Scientist: An arginine on a target helix stands out at this site, with binder side chains gathered around it. The target is a response regulator from Haloarculaceae, possibly just one domain.

Target sequence: MAADRSADRVPDRDVAPVEVLMVEDNPGDARLAEEAFDALDRLVELTVVADGTAALDRLLSTDSAPPALVLLDLDLPDITGRNVLERLKSEPTVRHIPVVVFSSSDDPADIRETYDHHANAYMTKPRDADEFFRAIRRLDAFWFSTAALPGGGDA

Starting minibinder, 88 residues: HSIESVEELERVEQELMAELRETAKSKEDRYLVRELGVFFALLLAILEDPDIRIRFSPEVLAKAEAQFADNPEARELYEEVMEIQRSQ

Here is the predicted structure of the unmutated complex.
Amino acid sequence: MAADRSADRVPDRDVAPVEVLMVEDNPGDARLAEEAFDALDRLVELTVVADGTAALDRLLSTDSAPPALVLLDLDLPDITGRNVLERLKSEPTVRHIPVVVFSSSDDPADIRETYDHHANAYMTKPRDADEFFRAIRRLDAFWFSTAALPGGGDA
Amino acid sequence: HSIESVEELERVEQELMAELRETAKSKEDRYLVRELGVFFALLLAILEDPDIRIRFSPEVLAKAEAQFADNPEARELYEEVMEIQRSQ
């Protein structure tokens, strides 16, 4: 009974990219990330928002599927990055979304605080574009892992 | 870190993730597959460039250890990556 409908929902790997939401207010860092994602095989689409309110609006929207990964810059001008993380992890519909935090800080206290708010990983901002590109290229492996889930496109 | 180590981790990742995807039945199982997919992607990044400073939360590490405890090859690679992280 459901087999025909499941077959109709199989994503087209050339047309249906996995969305990554990046929260970053620095235009230079945002541009660096956009260049890194443009180098991918178009399996990953990057959406950049500049503040926590925009991030929460996107994450809690019922008009579109939620992103598969959140890249959260803690170097926002206020406590907004921490608030975004806390709010995201308290919301049942989106708290399962993996969050990778990135920041210029290597302070163990800052790192520990993000884990207390259930971030999955903490990345210190890379010194150069090549380092960032290397990390981004591995998100292609992430896409294959998510795209091959049993039952097709159930997000 | 060598090309050999990256290729080895990619192979182990593919095998483990394929098994997890095949056995994933609940919504929570599918969420775990996504979470571990990100984990492996970041591990590969660390092996490719040890200067990349990525640290995993204890919660994610515990989930990974639980899924890979019975796979000695995956555990060996995991411990190798953790040594690299500690040396940073």

How do they meet?

Colleague: That is target Arg138, which forms salt bridges with binder Glu10 and Glu48. The binder's second helix covers target Leu69, Pro98 and Leu139, while its short strand pairs with the backbone of target Tyr122 and Thr124. Every structure here, and every gain, loss or lack of change, is computed rather than measured.

Scientist: Taking that as the working design, what does V6I+R55Q+A69R do?

Colleague: Predicted binding is about unchanged, so the edits are not kept. Binder Gln55 loses the arginine's contact with target Ile111 but retains its backbone hydrogen bonds to target Tyr115 and Tyr122. Binder positions 6 and 69 have little or no contact either way.

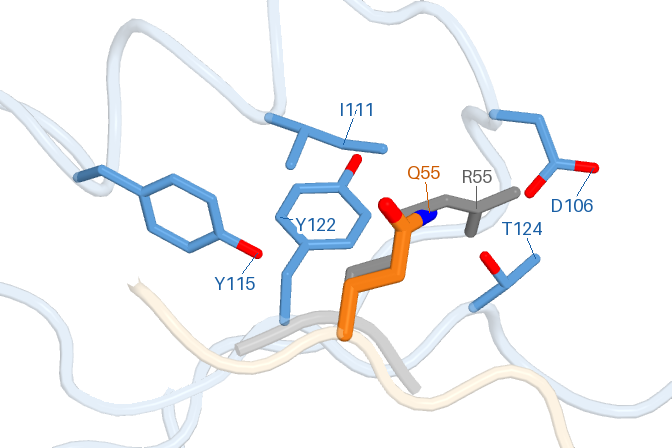
R55Q, with the old side chain gray, the new one orange, and target residues including Ile111, Tyr115 and Tyr122 blue. Dashes in these pictures mark polar contacts in a single prediction; the text goes by what most predictions agree on, which may be fewer bonds.

Scientist: What about E48A+F56Y+P58N?

Colleague: Predicted binding is greatly reduced. Alanine cannot reproduce binder Glu48's salt bridge to target Arg138, and the other edits alter residues that meet target Tyr115. The variant has no reliable placement, so the cause stays open.

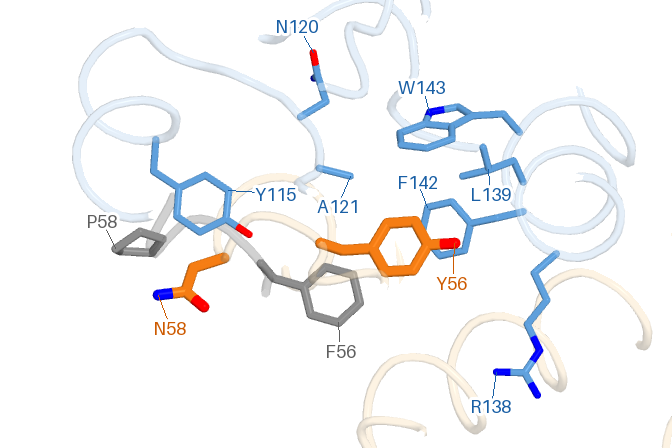
F56Y+P58N near target Tyr115, Asn120 and Ala121.

Scientist: And R34I+V38K+P58L?

Colleague: This step ranks far worse, and its binding geometry is uncertain. Binder Val38 normally sits against target Leu69, Pro98 and Phe142, a nonpolar patch that probably suits a charged lysine poorly. The other edits change the binder residues touching target Thr146 and Tyr115 and may contribute.

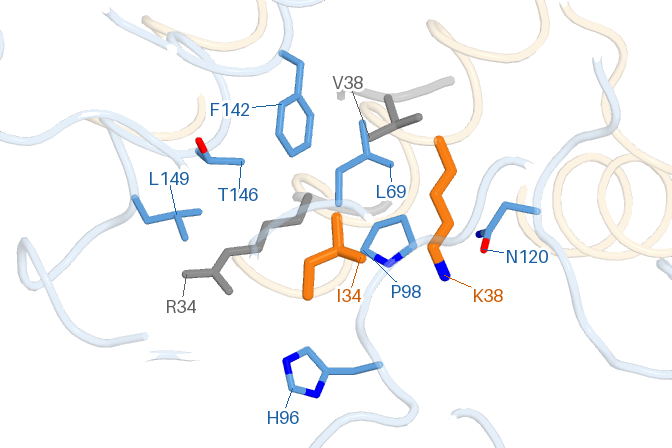
R34I+V38K laid onto the working design's pose, near target Leu69, Pro98, Phe142 and Thr146.

Scientist: How does L42I+I54Y+S57T fare?

Colleague: It is predicted to bind much more weakly, with no dependable structure. In the working design, binder Ile54 rests on target Met123, and binder Ser57 hydrogen-bonds to the backbone of target Ala119 and Asn120. A larger ring or an added methyl might crowd this close pairing.

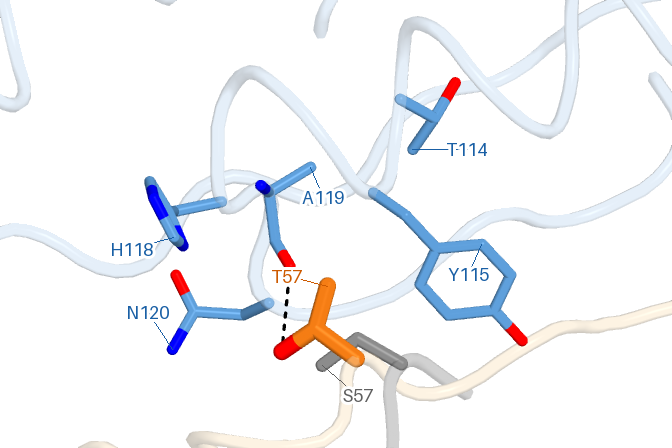
S57T beside target Tyr115, Ala119 and Asn120.

Scientist: What happens with R34A+E35M+A45R?

Colleague: It is predicted to be very harmful. Methionine lacks the carboxylate with which binder Glu35 hydrogen-bonds to target Asn120, and binder Arg45 would bring positive charge close to target Arg138. Both explanations are inferences, since the variant cannot be placed with confidence.

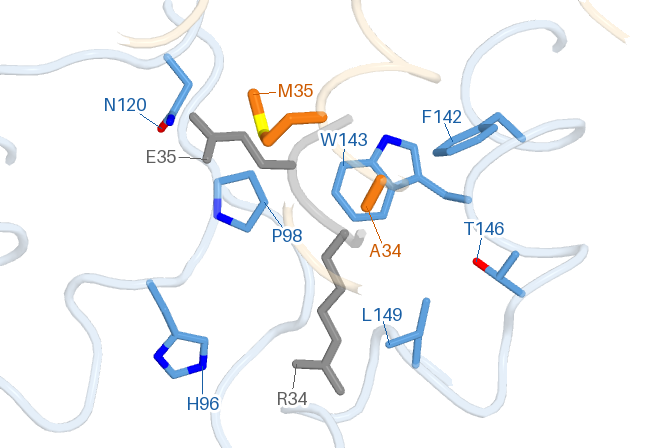
R34A+E35M near target Pro98, Asn120 and Thr146.

Scientist: And R30Q+A45P+D51A?

Colleague: That step is predicted to be harmless, though without gain, so the working design stays. Binder residue 30 shifts from target Leu149 to Pro150, and binder residue 51 loses only a glancing contact. Proline often disrupts helices, yet binder Pro45 nestles against target Ala135 and Arg138.

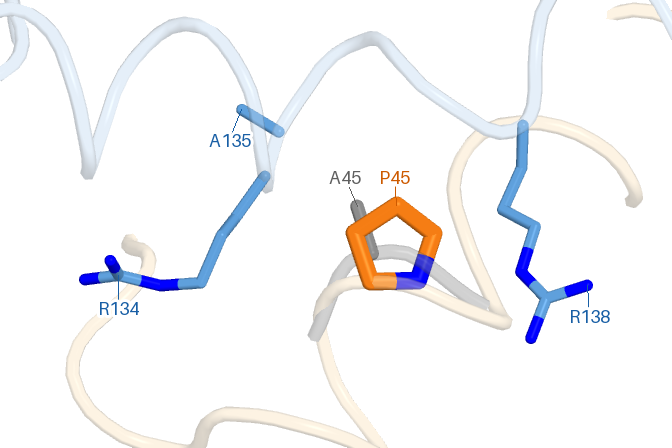
A45P beside target Arg134, Ala135 and Arg138.

Scientist: What does R34K+E35Q+R55K give?

Colleague: Predicted binding is reduced. Binder Lys55 keeps the arginine's contacts, and binder Lys34 adds one with target Phe142. However, binder Gln35 loses the hydrogen bond to target Asn120, and binder Ala45 slips off target Arg138, which may account for the decline.

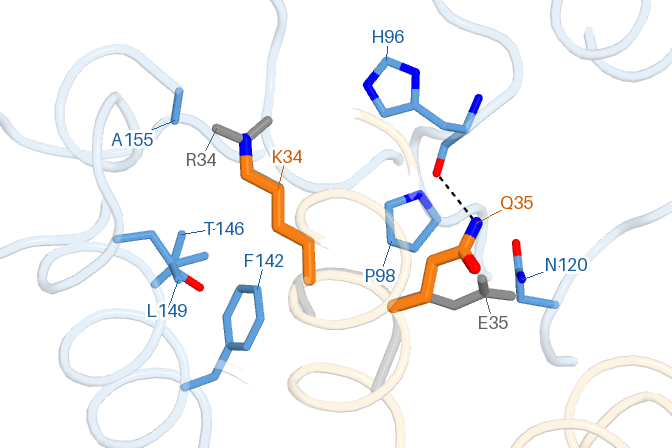
R34K+E35Q near target Asn120, Phe142 and Thr146.

Scientist: How about M17E+E35G+R53N?

Colleague: It ranks far worse. Binder Gly35 gives up the bond to target Asn120 and may loosen its own helix. Binder Asn53 still pairs with target Thr124, even adding a hydrogen bond, but loses the salt bridge to target Asp106. Binder residue 17 stays peripheral.

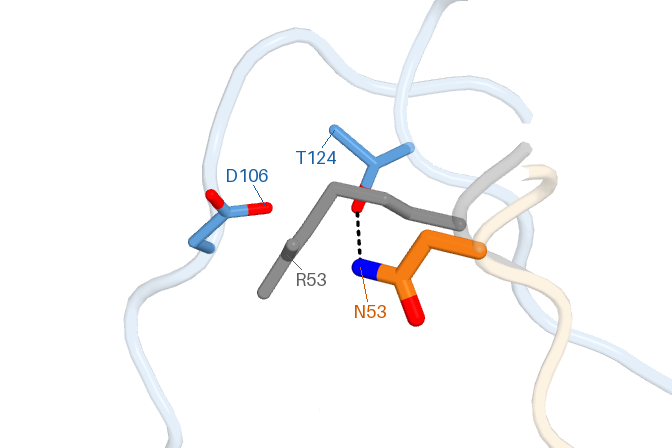
R53N with target Asp106 and Thr124.

Scientist: And Y31L+A41Q+R53L?

Colleague: This is predicted to weaken binding greatly. Binder Leu53 keeps only the backbone pairing with target Thr124 and no longer reaches target Asp106. Binder Gln41 trades target Leu139 for Phe142, bringing a polar amide into largely oily surroundings. Either could be costly, while binder Leu31 still meets target His96.

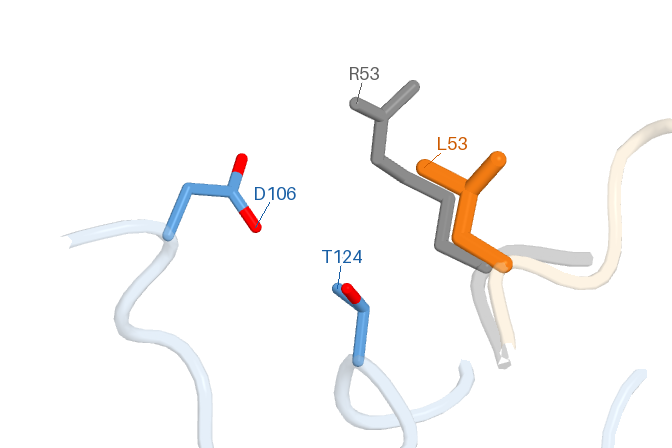
R53L with target Asp106 and Thr124.

Scientist: What comes of R30H+V33I+A41W?

Colleague: Predicted binding is improved, and all three edits enter the working design. Binder Trp41 keeps the alanine's contacts with target Arg138 and Leu139, extends to target Leu69, Leu71 and Phe142, and hydrogen-bonds to the backbone of target Ala135. Its indole offers both a broad nonpolar face and an NH donor. Binder residues 30 and 33 stay on target Leu149, so the tryptophan is a plausible explanation, though it is not tested alone.

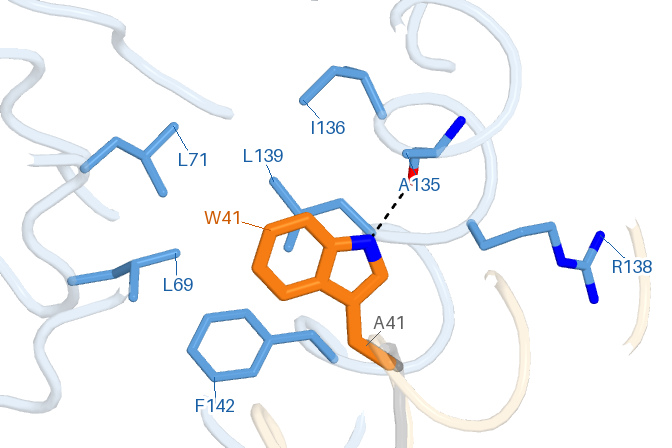
A41W among target Leu69, Leu71, Ala135, Arg138, Leu139 and Phe142.

Scientist: From there, what does E35Y+G37M+R55M do?

Colleague: It ranks worse, although binder Met37 gains contact with target Phe142, Trp143 and Thr146. Binder Tyr35 touches target Asn120 without the hydrogen bond. In this working design binder Arg55 also bonds to target Asp106 and Thr124, and methionine does neither. The added nonpolar contact apparently fails to offset the losses.

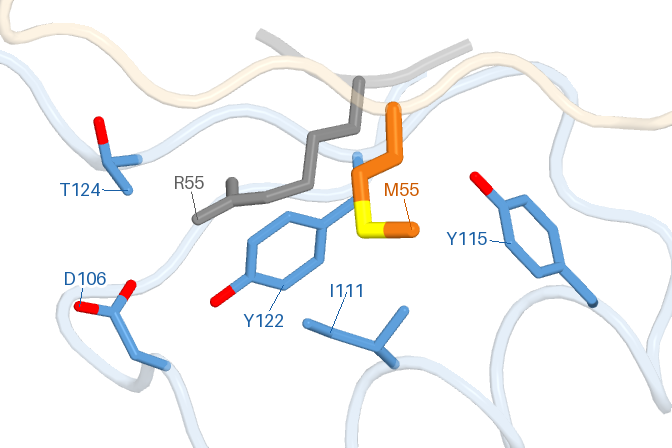
R55M near target Asp106, Ile111, Tyr115 and Thr124.

Scientist: And R34I+V38F+V60Y?

Colleague: Predicted binding is sharply reduced. Binder Ile34 moves from target Ala68 and Leu149 to Pro98, while binder Phe38 spreads to target Val100 and Asn120, the latter also touched by binder Tyr60. Binder Glu35 and Trp41 both lose their hydrogen bonds, suggesting that the extra bulk displaces the helix.

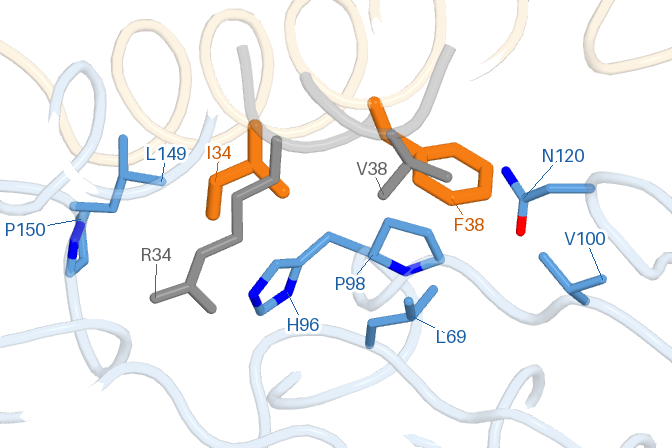
R34I+V38F near target Leu69, Pro98, Val100 and Asn120.

Scientist: What about L42F+D49G+F56L?

Colleague: The variant is predicted to bind more weakly. Binder Gly49 loses the salt bridge to target Arg134, binder Leu56 loses the backbone hydrogen bond to target Tyr115, and binder Phe42 finds no lasting contact to compensate.

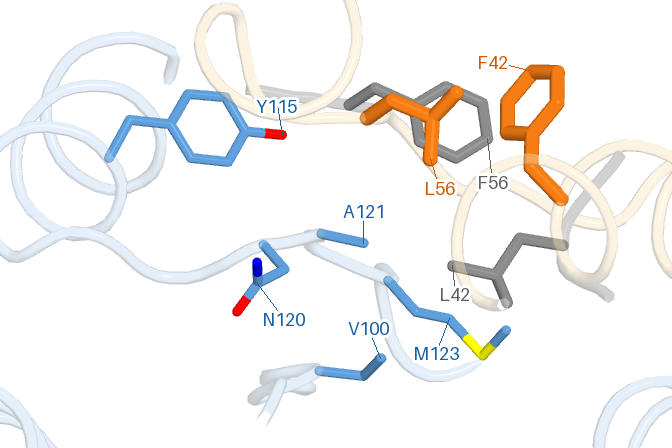
L42F+F56L near target Val100, Tyr115, Ala121 and Met123.

Scientist: How does L42F+S57R+E59V compare?

Colleague: It ranks far worse. This time binder Phe42 does settle against target Val100, Ala121 and Met123. But binder Arg57 turns to target His118, giving up the serine's side-chain bonds to the target backbone, and binder Val59 loses the glutamate's bond to that histidine. The serine's small hydroxyl may be hard to replace.

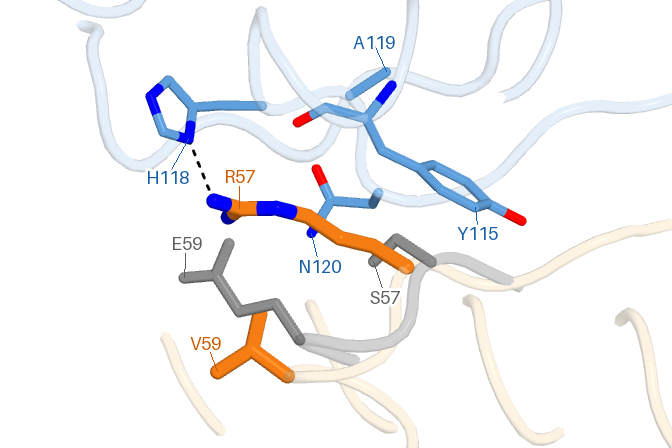
S57R+E59V beside target His118, Ala119 and Asn120.

Scientist: And G37S+L42I+E59K?

Colleague: That step is predicted to be very harmful, and the contacts do not explain why. Binder Ser37 gains target Trp143, binder Ile42 remains marginal, and binder Lys59 still hydrogen-bonds to target His118.

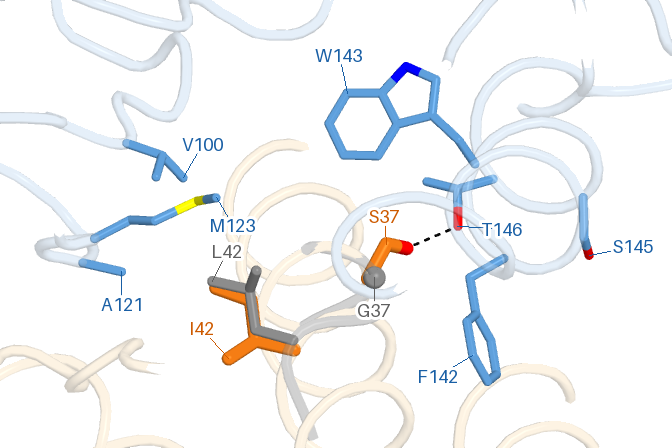
G37S+L42I near target Val100, Ala121, Phe142 and Trp143.

Scientist: What happens with R21L+L42H+R55W?

Colleague: Predicted binding is greatly reduced, and no trustworthy pose emerges. Binder His42 would put a polar ring near target Val100 and Met123, and binder Trp55 may be too bulky beside target Ile111 and Tyr115. Binder Arg21 only grazes the target beforehand.

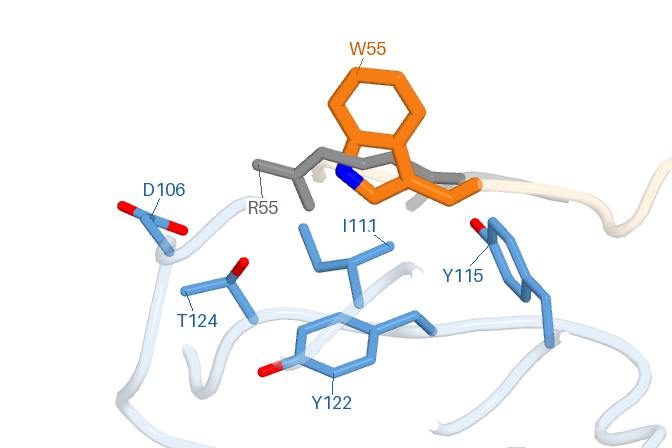
R55W laid onto the working design's pose, near target Asp106, Ile111 and Tyr115.

Scientist: And Q14D+D49Q+R55V?

Colleague: It is predicted to bind more tightly, and these edits are carried forward. Binder residue 14, previously out of contact, forms a salt bridge with target Arg5. Binder Gln49 swaps a salt bridge to target Arg134 for a hydrogen bond and removes a negative charge beside target Glu131. Binder Val55, whose branched shape suits strands, lies against target Pro108 and Ile111 and stays paired with target Tyr122. Any of these may help, and the gain comes despite lost salt bridges from binder positions 53 and 55 to target Asp106.

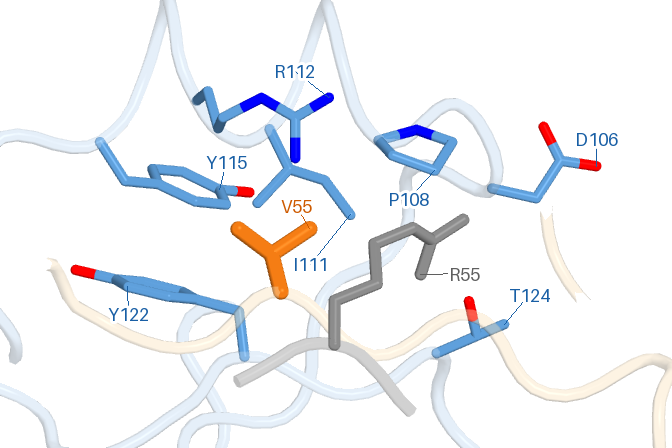
R55V near target Asp106, Pro108, Ile111 and Tyr122.

Scientist: Which design ranks best overall?

Colleague: The one carrying Q14D+R30H+V33I+A41W+D49Q+R55V. It ranks better than the start, and its interface is predicted with confidence.

Final sequence: HSIESVEELERVEDELMAELRETAKSKEDHYLIRELGVFFWLLLAILEQPDIRIVFSPEVLAKAEAQFADNPEARELYEEVMEIQRSQ

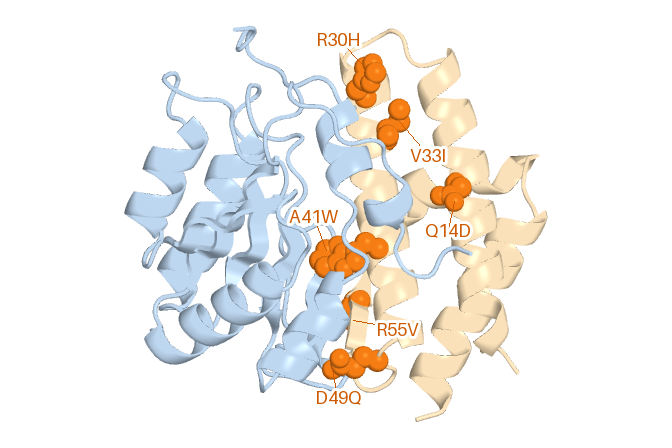
The whole final complex, with the target pale blue, the binder pale orange, and side chains that differ from the start as orange spheres.

Scientist: So what does this target want from a binder?

Colleague: The edits come in groups, so lessons about single positions are inferences. On the binder's second helix, the predictions favor tryptophan at 41, reaching target Leu69 and Leu139 while bonding to the backbone of target Ala135. They favor a compact nonpolar valine at binder position 38 over lysine or phenylalanine, and glutamate at 35 for target Asn120.

Along the binder's strand, they favor backbone pairing with target Tyr122 and Thr124, followed by binder Ser57 against the target backbone. Binder Arg53 appears useful for its reach to target Asp106, even without a salt bridge. Binder position 55 needs no charge and accommodates valine.

Around the rim, they favor acidic binder residues at 10, 13, 14 and 48 facing target Arg5, Arg137 and Arg138, with neutral, polar Gln49 on the binder where target Glu131 and Arg134 lie together. They discourage replacing binder Glu35, Val38, Arg53 or Ser57, and also Leu42 despite its slight contact, since every step that alters one of these ranks worse.